A leucine in a loop near the end of the target chain sat at the centre of the site, surrounded by side chains of the starting nanobody. The target was a DRBM domain-containing protein from Candolleomyces, possibly just one domain of it. All structures and binding effects here came from computation, and none from measurement.

Target sequence: MKFNNAAQRIFGSTARPVVIVQETNDREKRWSAEARVLSQSGDDLVGQGSAAKKQKAKDIAAKAGIEWLRSQYPLVNLSGV

Starting nanobody, numbered sequentially along the chain: QVQLVESGGGLVQAGGSLRLSCAASGSDFRIKEMGWYRQAPGKQRDFLAVILYTMNAIYADSVKGRFTISRDNAKNTAYLQMNSLKVEDTAVYYCAATTPSRPSVIYWGQGTQVTVSS

Computed backbone of the complex, before any changes:
Amino acid sequence: MKFNNAAQRIFGSTARPVVIVQETNDREKRWSAEARVLSQSGDDLVGQGSAAKKQKAKDIAAKAGIEWLRSQYPLVNLSGV
Amino acid sequence: QVQLVESGGGLVQAGGSLRLSCAASGSDFRIKEMGWYRQAPGKQRDFLAVILYTMNAIYADSVKGRFTISRDNAKNTAYLQMNSLKVEDTAVYYCAATTPSRPSVIYWGQGTQVTVSS
Repeated sequence: MKFNNAAQRIFGSTARPVVIVQETNDREKRWSAEARVLSQSGDDLVGQGSAAKKQKAKDIAAKAGIEWLRSQYPLVNLSGV
Repeated sequence: QVQLVESGGGLVQAGGSLRLSCAASGSDFRIKEMGWYRQAPGKQRDFLAVILYTMNAIYADSVKGRFTISRDNAKNTAYLQMNSLKVEDTAVYYCAATTPSRPSVIYWGQGTQVTVSS
């Protein structure tokens, strides 16, 4: 997964990037996803997304997480992740 | 406002070593990323290495095994140990740094000349 590779390039192999999902009551946005990085320094929410399909919600959150990482760590080359 | 001062450049024979330093000052926040770049005459500025506050380091393929980046977080200083230097390593070497801001701002040093003679 591109998000996992990006987060581990920045924070090293001890960081645990995850994308978590929860079901909602909204049939148009049945799935809500959060991209997070779990590390020794904490649990950081770096992307969010929602969609009618579970995988799409996860993909939206992961893409937002990558964009956040690019904006916050501009010296790290994230091409090829 | 962050100021970066490189030092340690100079003239060295091929096969030799140099250690560059980059001291950051003027920041109320920790320095997030510290990196090294170089620019040879007529070429673009090339990425060499970056080290994060967590000590995770990332290198360009062209310098892996010869260059080592390190940092001292208490001094806000990064170091570039350059071994097995080649004539093609001749360039102006620049330090770069970022702080926790939105959007993240990149600060650059003035550069230090490294000249490798055969």

That leucine, the target's Leu75, shared its loop with Tyr73, Pro74 and Val76, just past the helical Gln72. The binder's CDR1, CDR3 and framework gathered here, while CDR2 also reached a second patch around the target's helical Arg9 and Ile10. Each step mutated the binder and was compared with the incumbent, the best design so far.

Step 1, Lys32Leu with Leu52Asn, was likely a large setback for binding. In CDR1, Lys32 had hydrogen-bonded to the target's Gln72 and rested against Tyr73, while Leu52 in CDR2 had covered Ile10. The pair removed a hydrogen-bond donor and made a hydrophobic contact polar. No reliable pose emerged, and the two effects could not be separated.

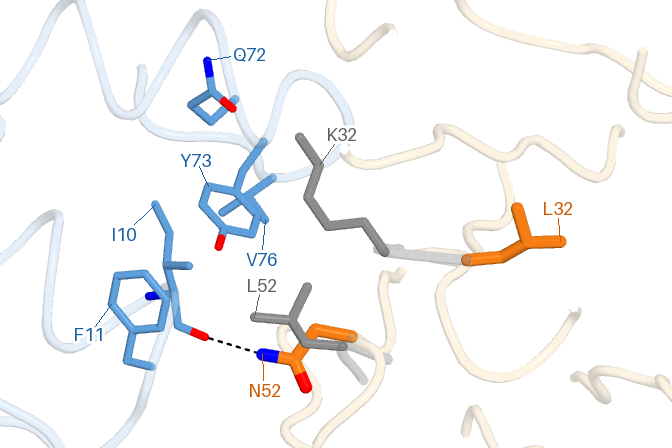
Lys32Leu and Leu52Asn near the target's Ile10, Gln72 and Tyr73, with old side chains gray, new ones orange and target residues blue. These views use one predicted model apiece and draw its polar contacts as dashes; the text counts only contacts that most of the models share.

In step 2, our model estimated that Ser104Val boosted binding. This CDR3 position lay against the target's Gln72 and Pro74 both before and after. Valine's branched, nonpolar side chain presumably suited the proline ring better than a hydroxyl did. Val104 entered the incumbent.

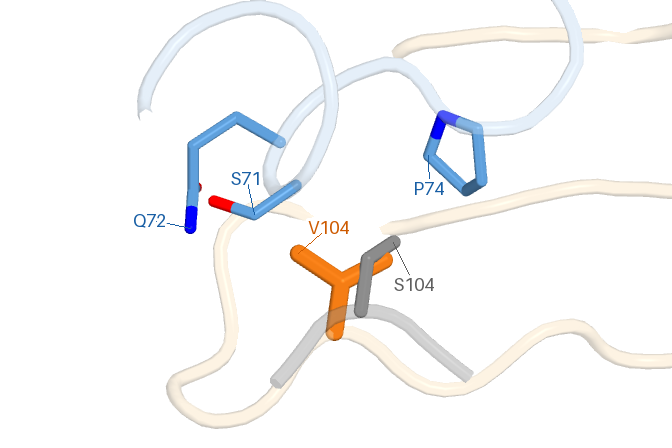
Ser104Val beside the target's Ser71, Gln72 and Pro74.

Per the model, step 3, Ser101Pro with Arg102Phe, probably lowered affinity sharply. In the incumbent's CDR3, Ser101 had no lasting contact and Arg102 only grazed the target's Trp68 and Gln72. Such sparse contacts did not explain the result, and the variant could not be placed with confidence.

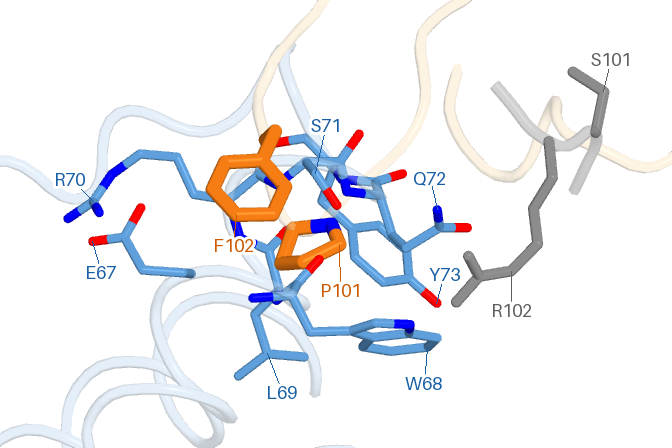
Ser101Pro and Arg102Phe, overlaid on the earlier pose, near the target's Trp68 and Gln72.

Step 4, Val50Ile with Asn56Gly, was predicted to be a major setback. Both lay in CDR2, where Val50 had touched the target's Leu75, and Asn56 had hydrogen-bonded to the backbone of Arg9 and Ile10 while leaning on Phe11. Glycine has no side chain for that job, and isoleucine may have crowded Leu75, but the pose was too uncertain to tell.

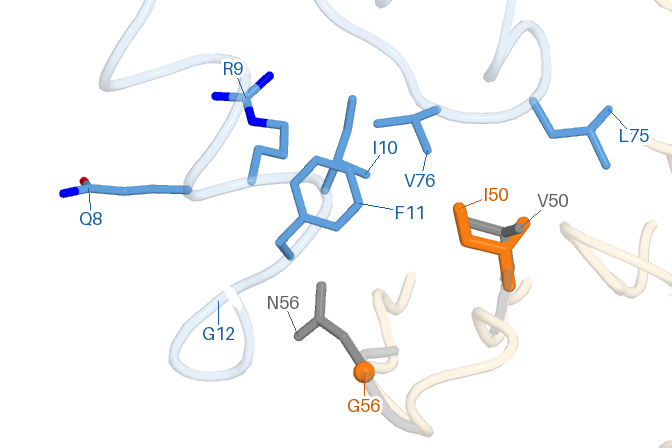
Val50Ile and Asn56Gly with the target's Arg9, Ile10, Phe11 and Leu75.

For step 5, our model estimated that Lys32Leu alone greatly diminished binding. The pose was again unresolved, so this mutation could have sufficed to sink step 1. Leucine cannot reproduce lysine's hydrogen bonds to the target's Gln72, and its forked end may have fitted poorly against Tyr73.

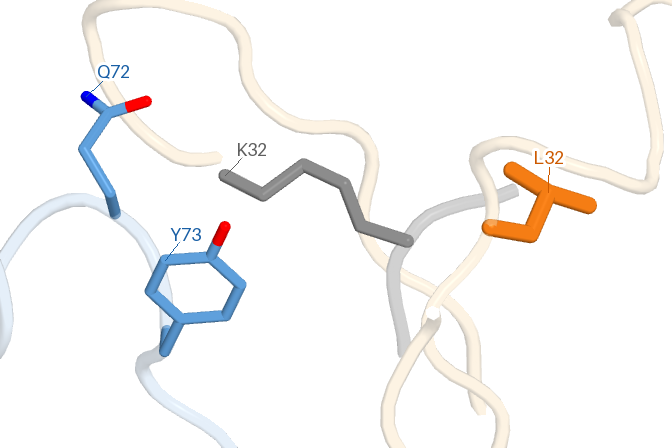
Lys32Leu, overlaid on the earlier pose, by the target's Gln72 and Tyr73.

In step 6, Asn56Gly with Val104Ala probably lowered affinity, per the model. Both mutations trimmed contacting side chains, one from the target's Arg9, Ile10 and Phe11, the other from Gln72 and Pro74. Either loss could have mattered, and no trustworthy pose remained to inspect.

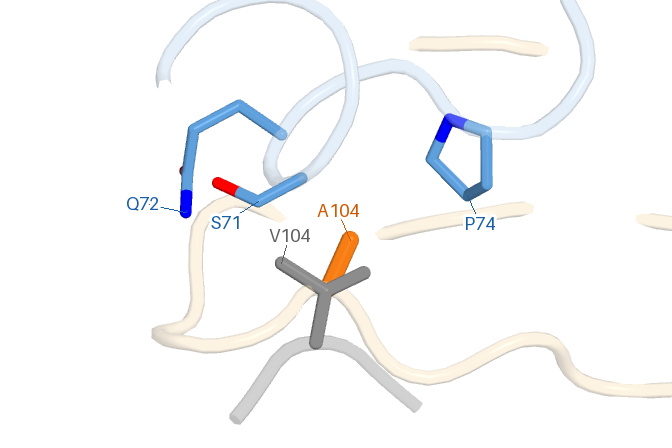
Val104Ala next to the target's Ser71, Gln72 and Pro74.

Step 7, Ala96Leu, was likely a setback for binding. The larger CDR3 side chain still met the target's Leu75, but the binder's Ile106 lost its own contact with that residue. The added bulk seemed to displace a neighbour in an already filled space.

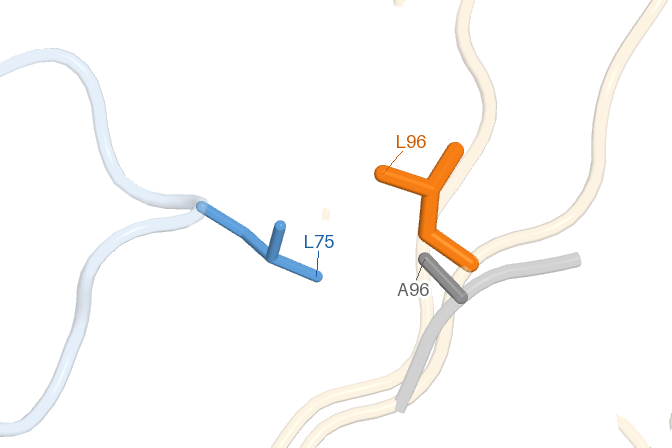
Ala96Leu against the target's Leu75.

Our model estimated that step 8, Leu52Tyr with Ser101Thr, diminished binding. Tyr52 kept the contact with the target's Ile10 and reached Tyr73, while Thr101 brushed Gln72. The binder's framework Tyr37 gained a hydrogen bond to the Leu75 backbone, but Glu33 lost its bond to Val76 and Ile106 slipped off Leu75. The aromatic ring may have shifted the fit around the target loop.

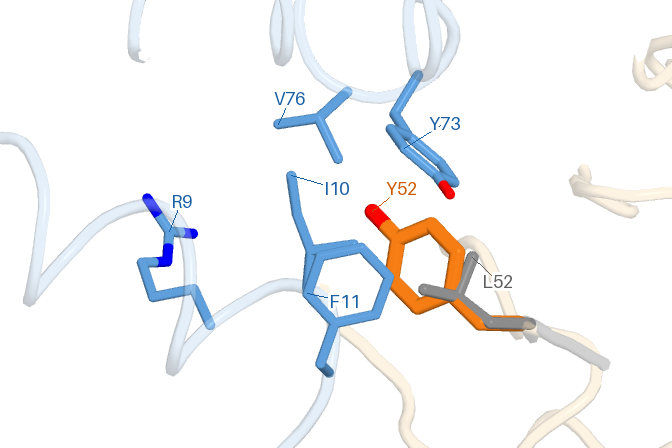
Leu52Tyr among the target's Ile10, Phe11 and Tyr73.

Per the model, step 9, Lys32Thr with Arg102Pro, probably boosted affinity. Thr32 gave up the hydrogen bonds to the target's Gln72 but stayed against Tyr73, so those bonds were evidently dispensable here. Pro102 made no persistent contact where arginine had skimmed Trp68 and Gln72, though it may have stiffened CDR3. Both were carried forward, with the credit unresolved.

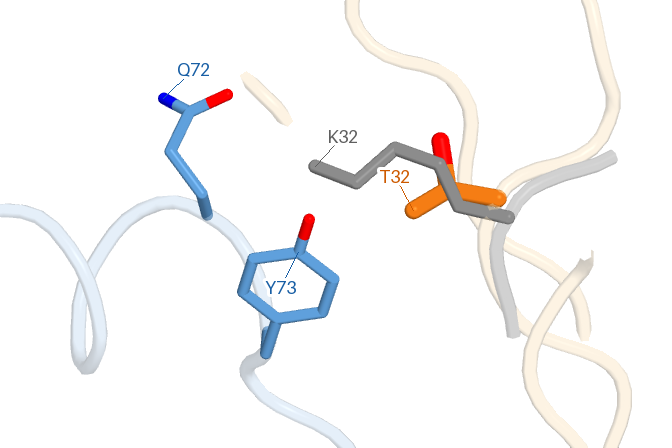
Lys32Thr beside the target's Gln72 and Tyr73.

Step 10, Leu52Ile with Thr54Ser, was likely an improvement in binding. Leu52 by then touched the target's Ile10 and Tyr73, and isoleucine added Phe11. Ser54, also in CDR2, kept threonine's hydrogen bond to the target's Thr14 and now nestled against it. The binder's Ala96 lost touch with Leu75, but a closer CDR2 fit plausibly outweighed that. Both mutations joined the incumbent.

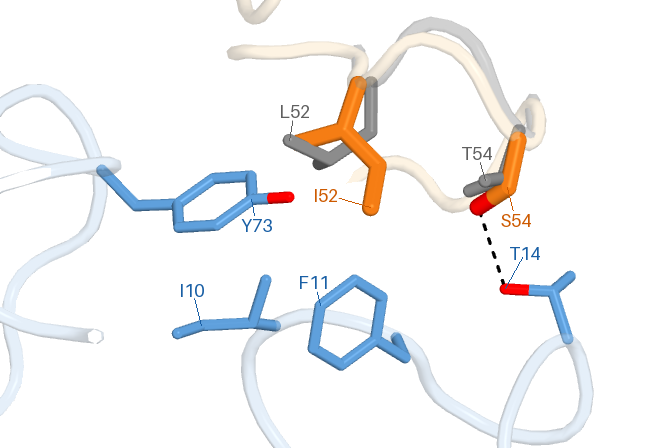
Leu52Ile and Thr54Ser with the target's Ile10, Phe11, Thr14 and Tyr73.

In step 11, our model estimated that Ile58Asn with Ser101Arg left binding about unchanged. Position 58 in CDR2 traded packing on the target's Arg9 and Val76 for a hydrogen bond to the Arg9 backbone. The binder's Val50 picked up Val76 and Asn56 settled against Ile10, perhaps compensating. Arg101, like serine, found no stable partner. The incumbent stayed.

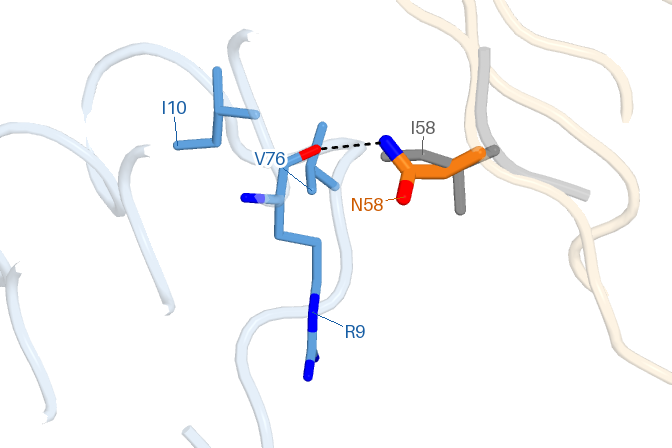
Ile58Asn near the target's Arg9, Ile10 and Val76.

Per the model, step 12, Met55Gly, probably lowered affinity greatly. Neither residue made a sustained contact, yet the neighbouring Ser54 lost its hydrogen bond to the target's Thr14. Glycine's backbone freedom may have loosened CDR2.

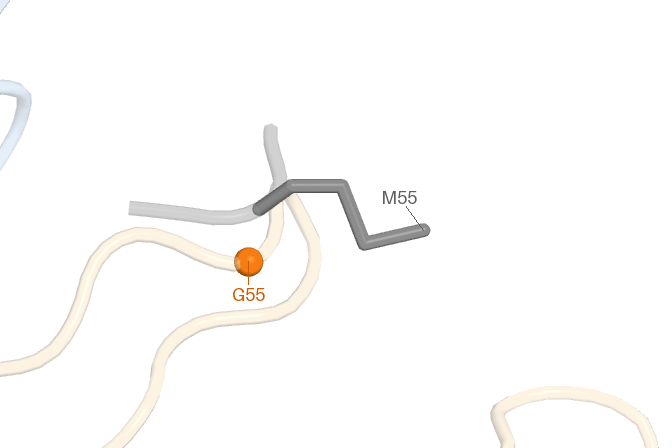
Met55Gly, with no target residue near enough to draw.

Step 13, Glu33Gln with Ile58Asn, was likely a severe setback for binding, with no dependable pose. Glu33 in CDR1 had lain against the target's Tyr73 and Leu75 and hydrogen-bonded to the backbone of Leu75 and Val76. A neutral amide may accept those bonds less well than a carboxylate, but Ile58's contacts with Arg9 and Val76 were at stake too.

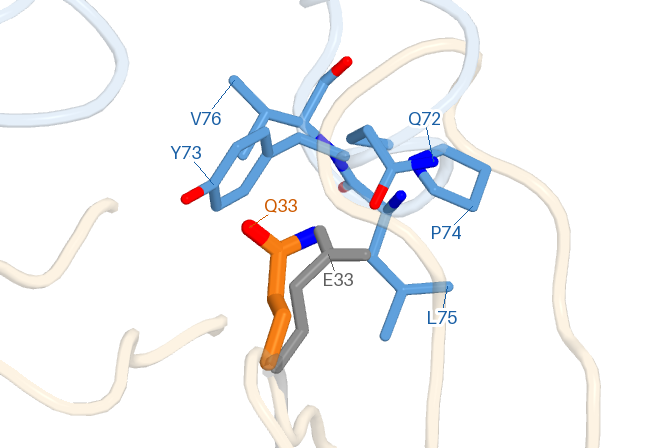
Glu33Gln, overlaid on the earlier pose, by the target's Tyr73, Leu75 and Val76.

Our model estimated that step 14, Asn56Met with Thr98Ala, diminished binding drastically. Methionine lacks the amide that bonded to the backbone of the target's Arg9 and Ile10. In CDR3, alanine offered less surface than Thr98 had laid on Pro74 and Leu75. The binding mode became uncertain, and either mutation could have been responsible.

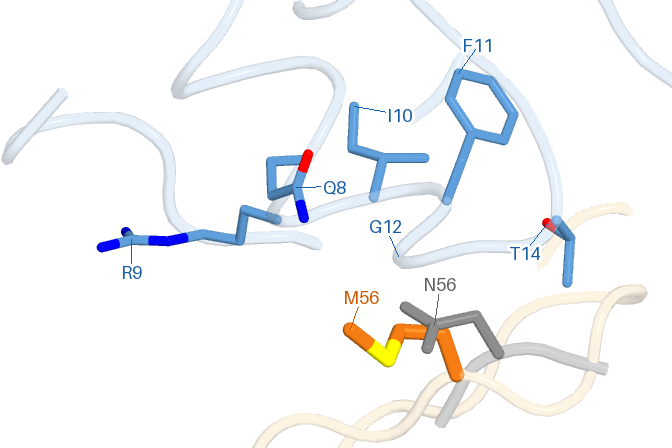
Asn56Met near the target's Arg9, Ile10 and Phe11.

In step 15, Thr32Ile with Ile52Leu probably cut affinity steeply, per the model, and gave no convincing pose. Thr32 had rested on the target's Tyr73, and Ile52 on Ile10, Phe11 and Tyr73. Since earlier incumbents had carried Leu52, suspicion fell on Ile32, a larger hydrophobic residue like the leucine of step 5.

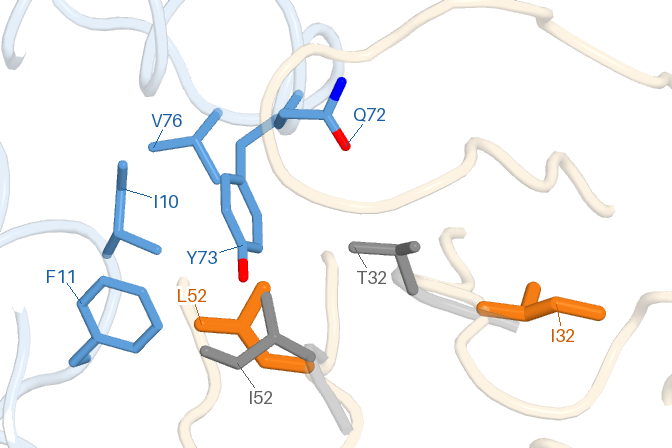
Thr32Ile and Ile52Leu, overlaid on the earlier pose, with the target's Ile10, Phe11 and Tyr73.

Step 16, Asn56Gln with Pro100Thr, was predicted to be a large setback. Gln56 lay on the target's Ile10, Phe11 and Gly12 but lost the backbone hydrogen bonds, suggesting that its amide overshot. In CDR3, Thr100 dropped proline's faint contact with Gln72. New packing of the binder's Glu33, Phe47 and Val50 on Pro74, Ser79 and Val76, respectively, did not compensate.

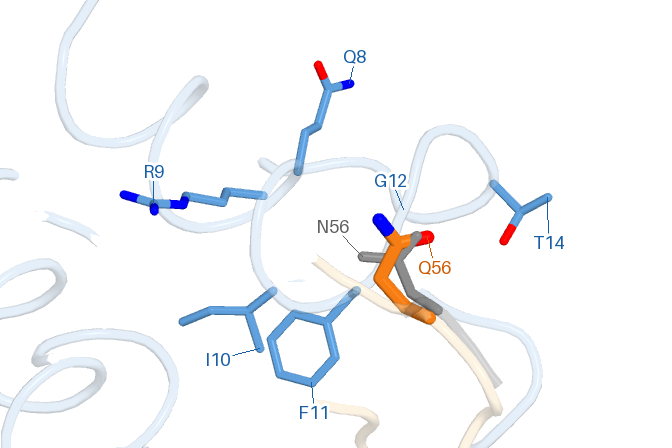
Asn56Gln beside the target's Arg9, Ile10, Phe11 and Gly12.

For step 17, our model estimated that Ile58Asn alone greatly diminished binding. Without isoleucine bridging the target's Arg9 and Val76, the pose was ill defined. This mutation could therefore have accounted for step 13. The contacts did not explain why it had been tolerated alongside Ser101Arg.

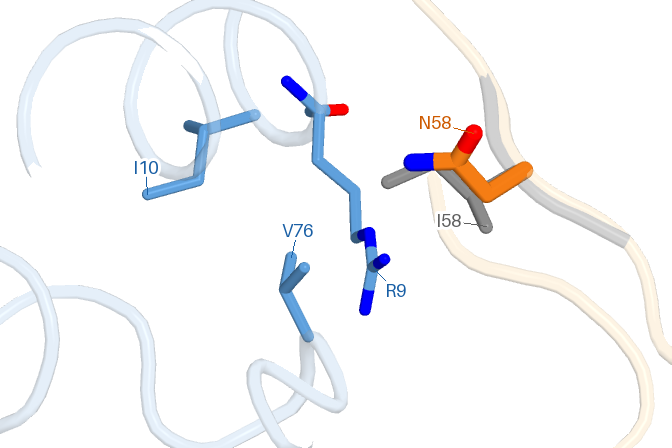
Ile58Asn, overlaid on the earlier pose, near the target's Arg9, Ile10 and Val76.

Per the model, step 18, Ile58Phe, probably lowered affinity sharply. Phenylalanine kept the contacts with the target's Arg9 and Val76 and added Ile10, so lost contact was not the explanation. A rigid ring may have fitted less comfortably than isoleucine.

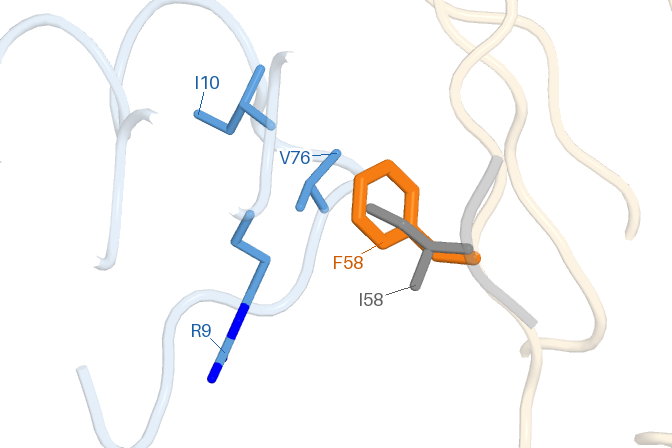
Ile58Phe against the target's Arg9, Ile10 and Val76.

The best design overall came from step 10 and carried Lys32Thr, Leu52Ile, Thr54Ser, Arg102Pro and Ser104Val. It was predicted to bind far better than the starting nanobody, with moderate confidence in the modelled interface.

Final sequence: QVQLVESGGGLVQAGGSLRLSCAASGSDFRITEMGWYRQAPGKQRDFLAVIIYSMNAIYADSVKGRFTISRDNAKNTAYLQMNSLKVEDTAVYYCAATTPSPPVVIYWGQGTQVTVSS

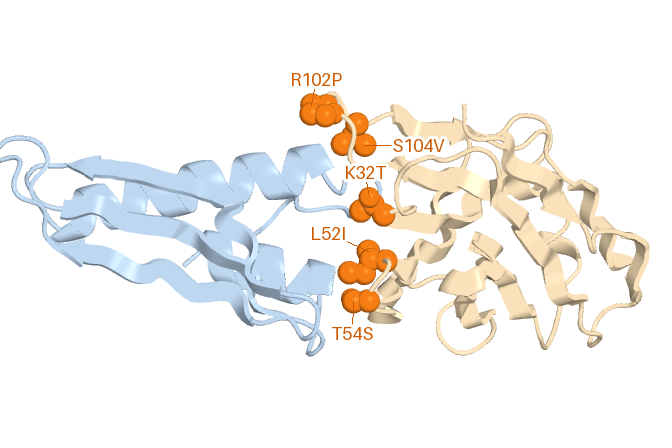
The final complex, with the target pale blue, the binder pale orange and side chains that differ from the start as orange spheres.

The predictions favored compact packing around the target's Pro74 and Leu75, supplied by the binder's Val50, Thr98, Val104 and Ile106, with Glu33 bonding to the loop backbone and a small Thr32 against Tyr73. On the other patch, they favored branched aliphatic residues, with Ile52 against the target's Ile10 and Phe11 and Ile58 across Arg9 and Val76. Short polar side chains completed the fit: Asn56 for the backbone of Arg9 and Ile10, and Ser54 for Thr14. They disfavored larger hydrophobic residues at binder positions 32 and 96, glycine at 55, and phenylalanine or an unaccompanied asparagine at 58. Replacing Asn56 or Glu33, or placing tyrosine at 52, also looked unfavorable, although those mutations were only tried in pairs.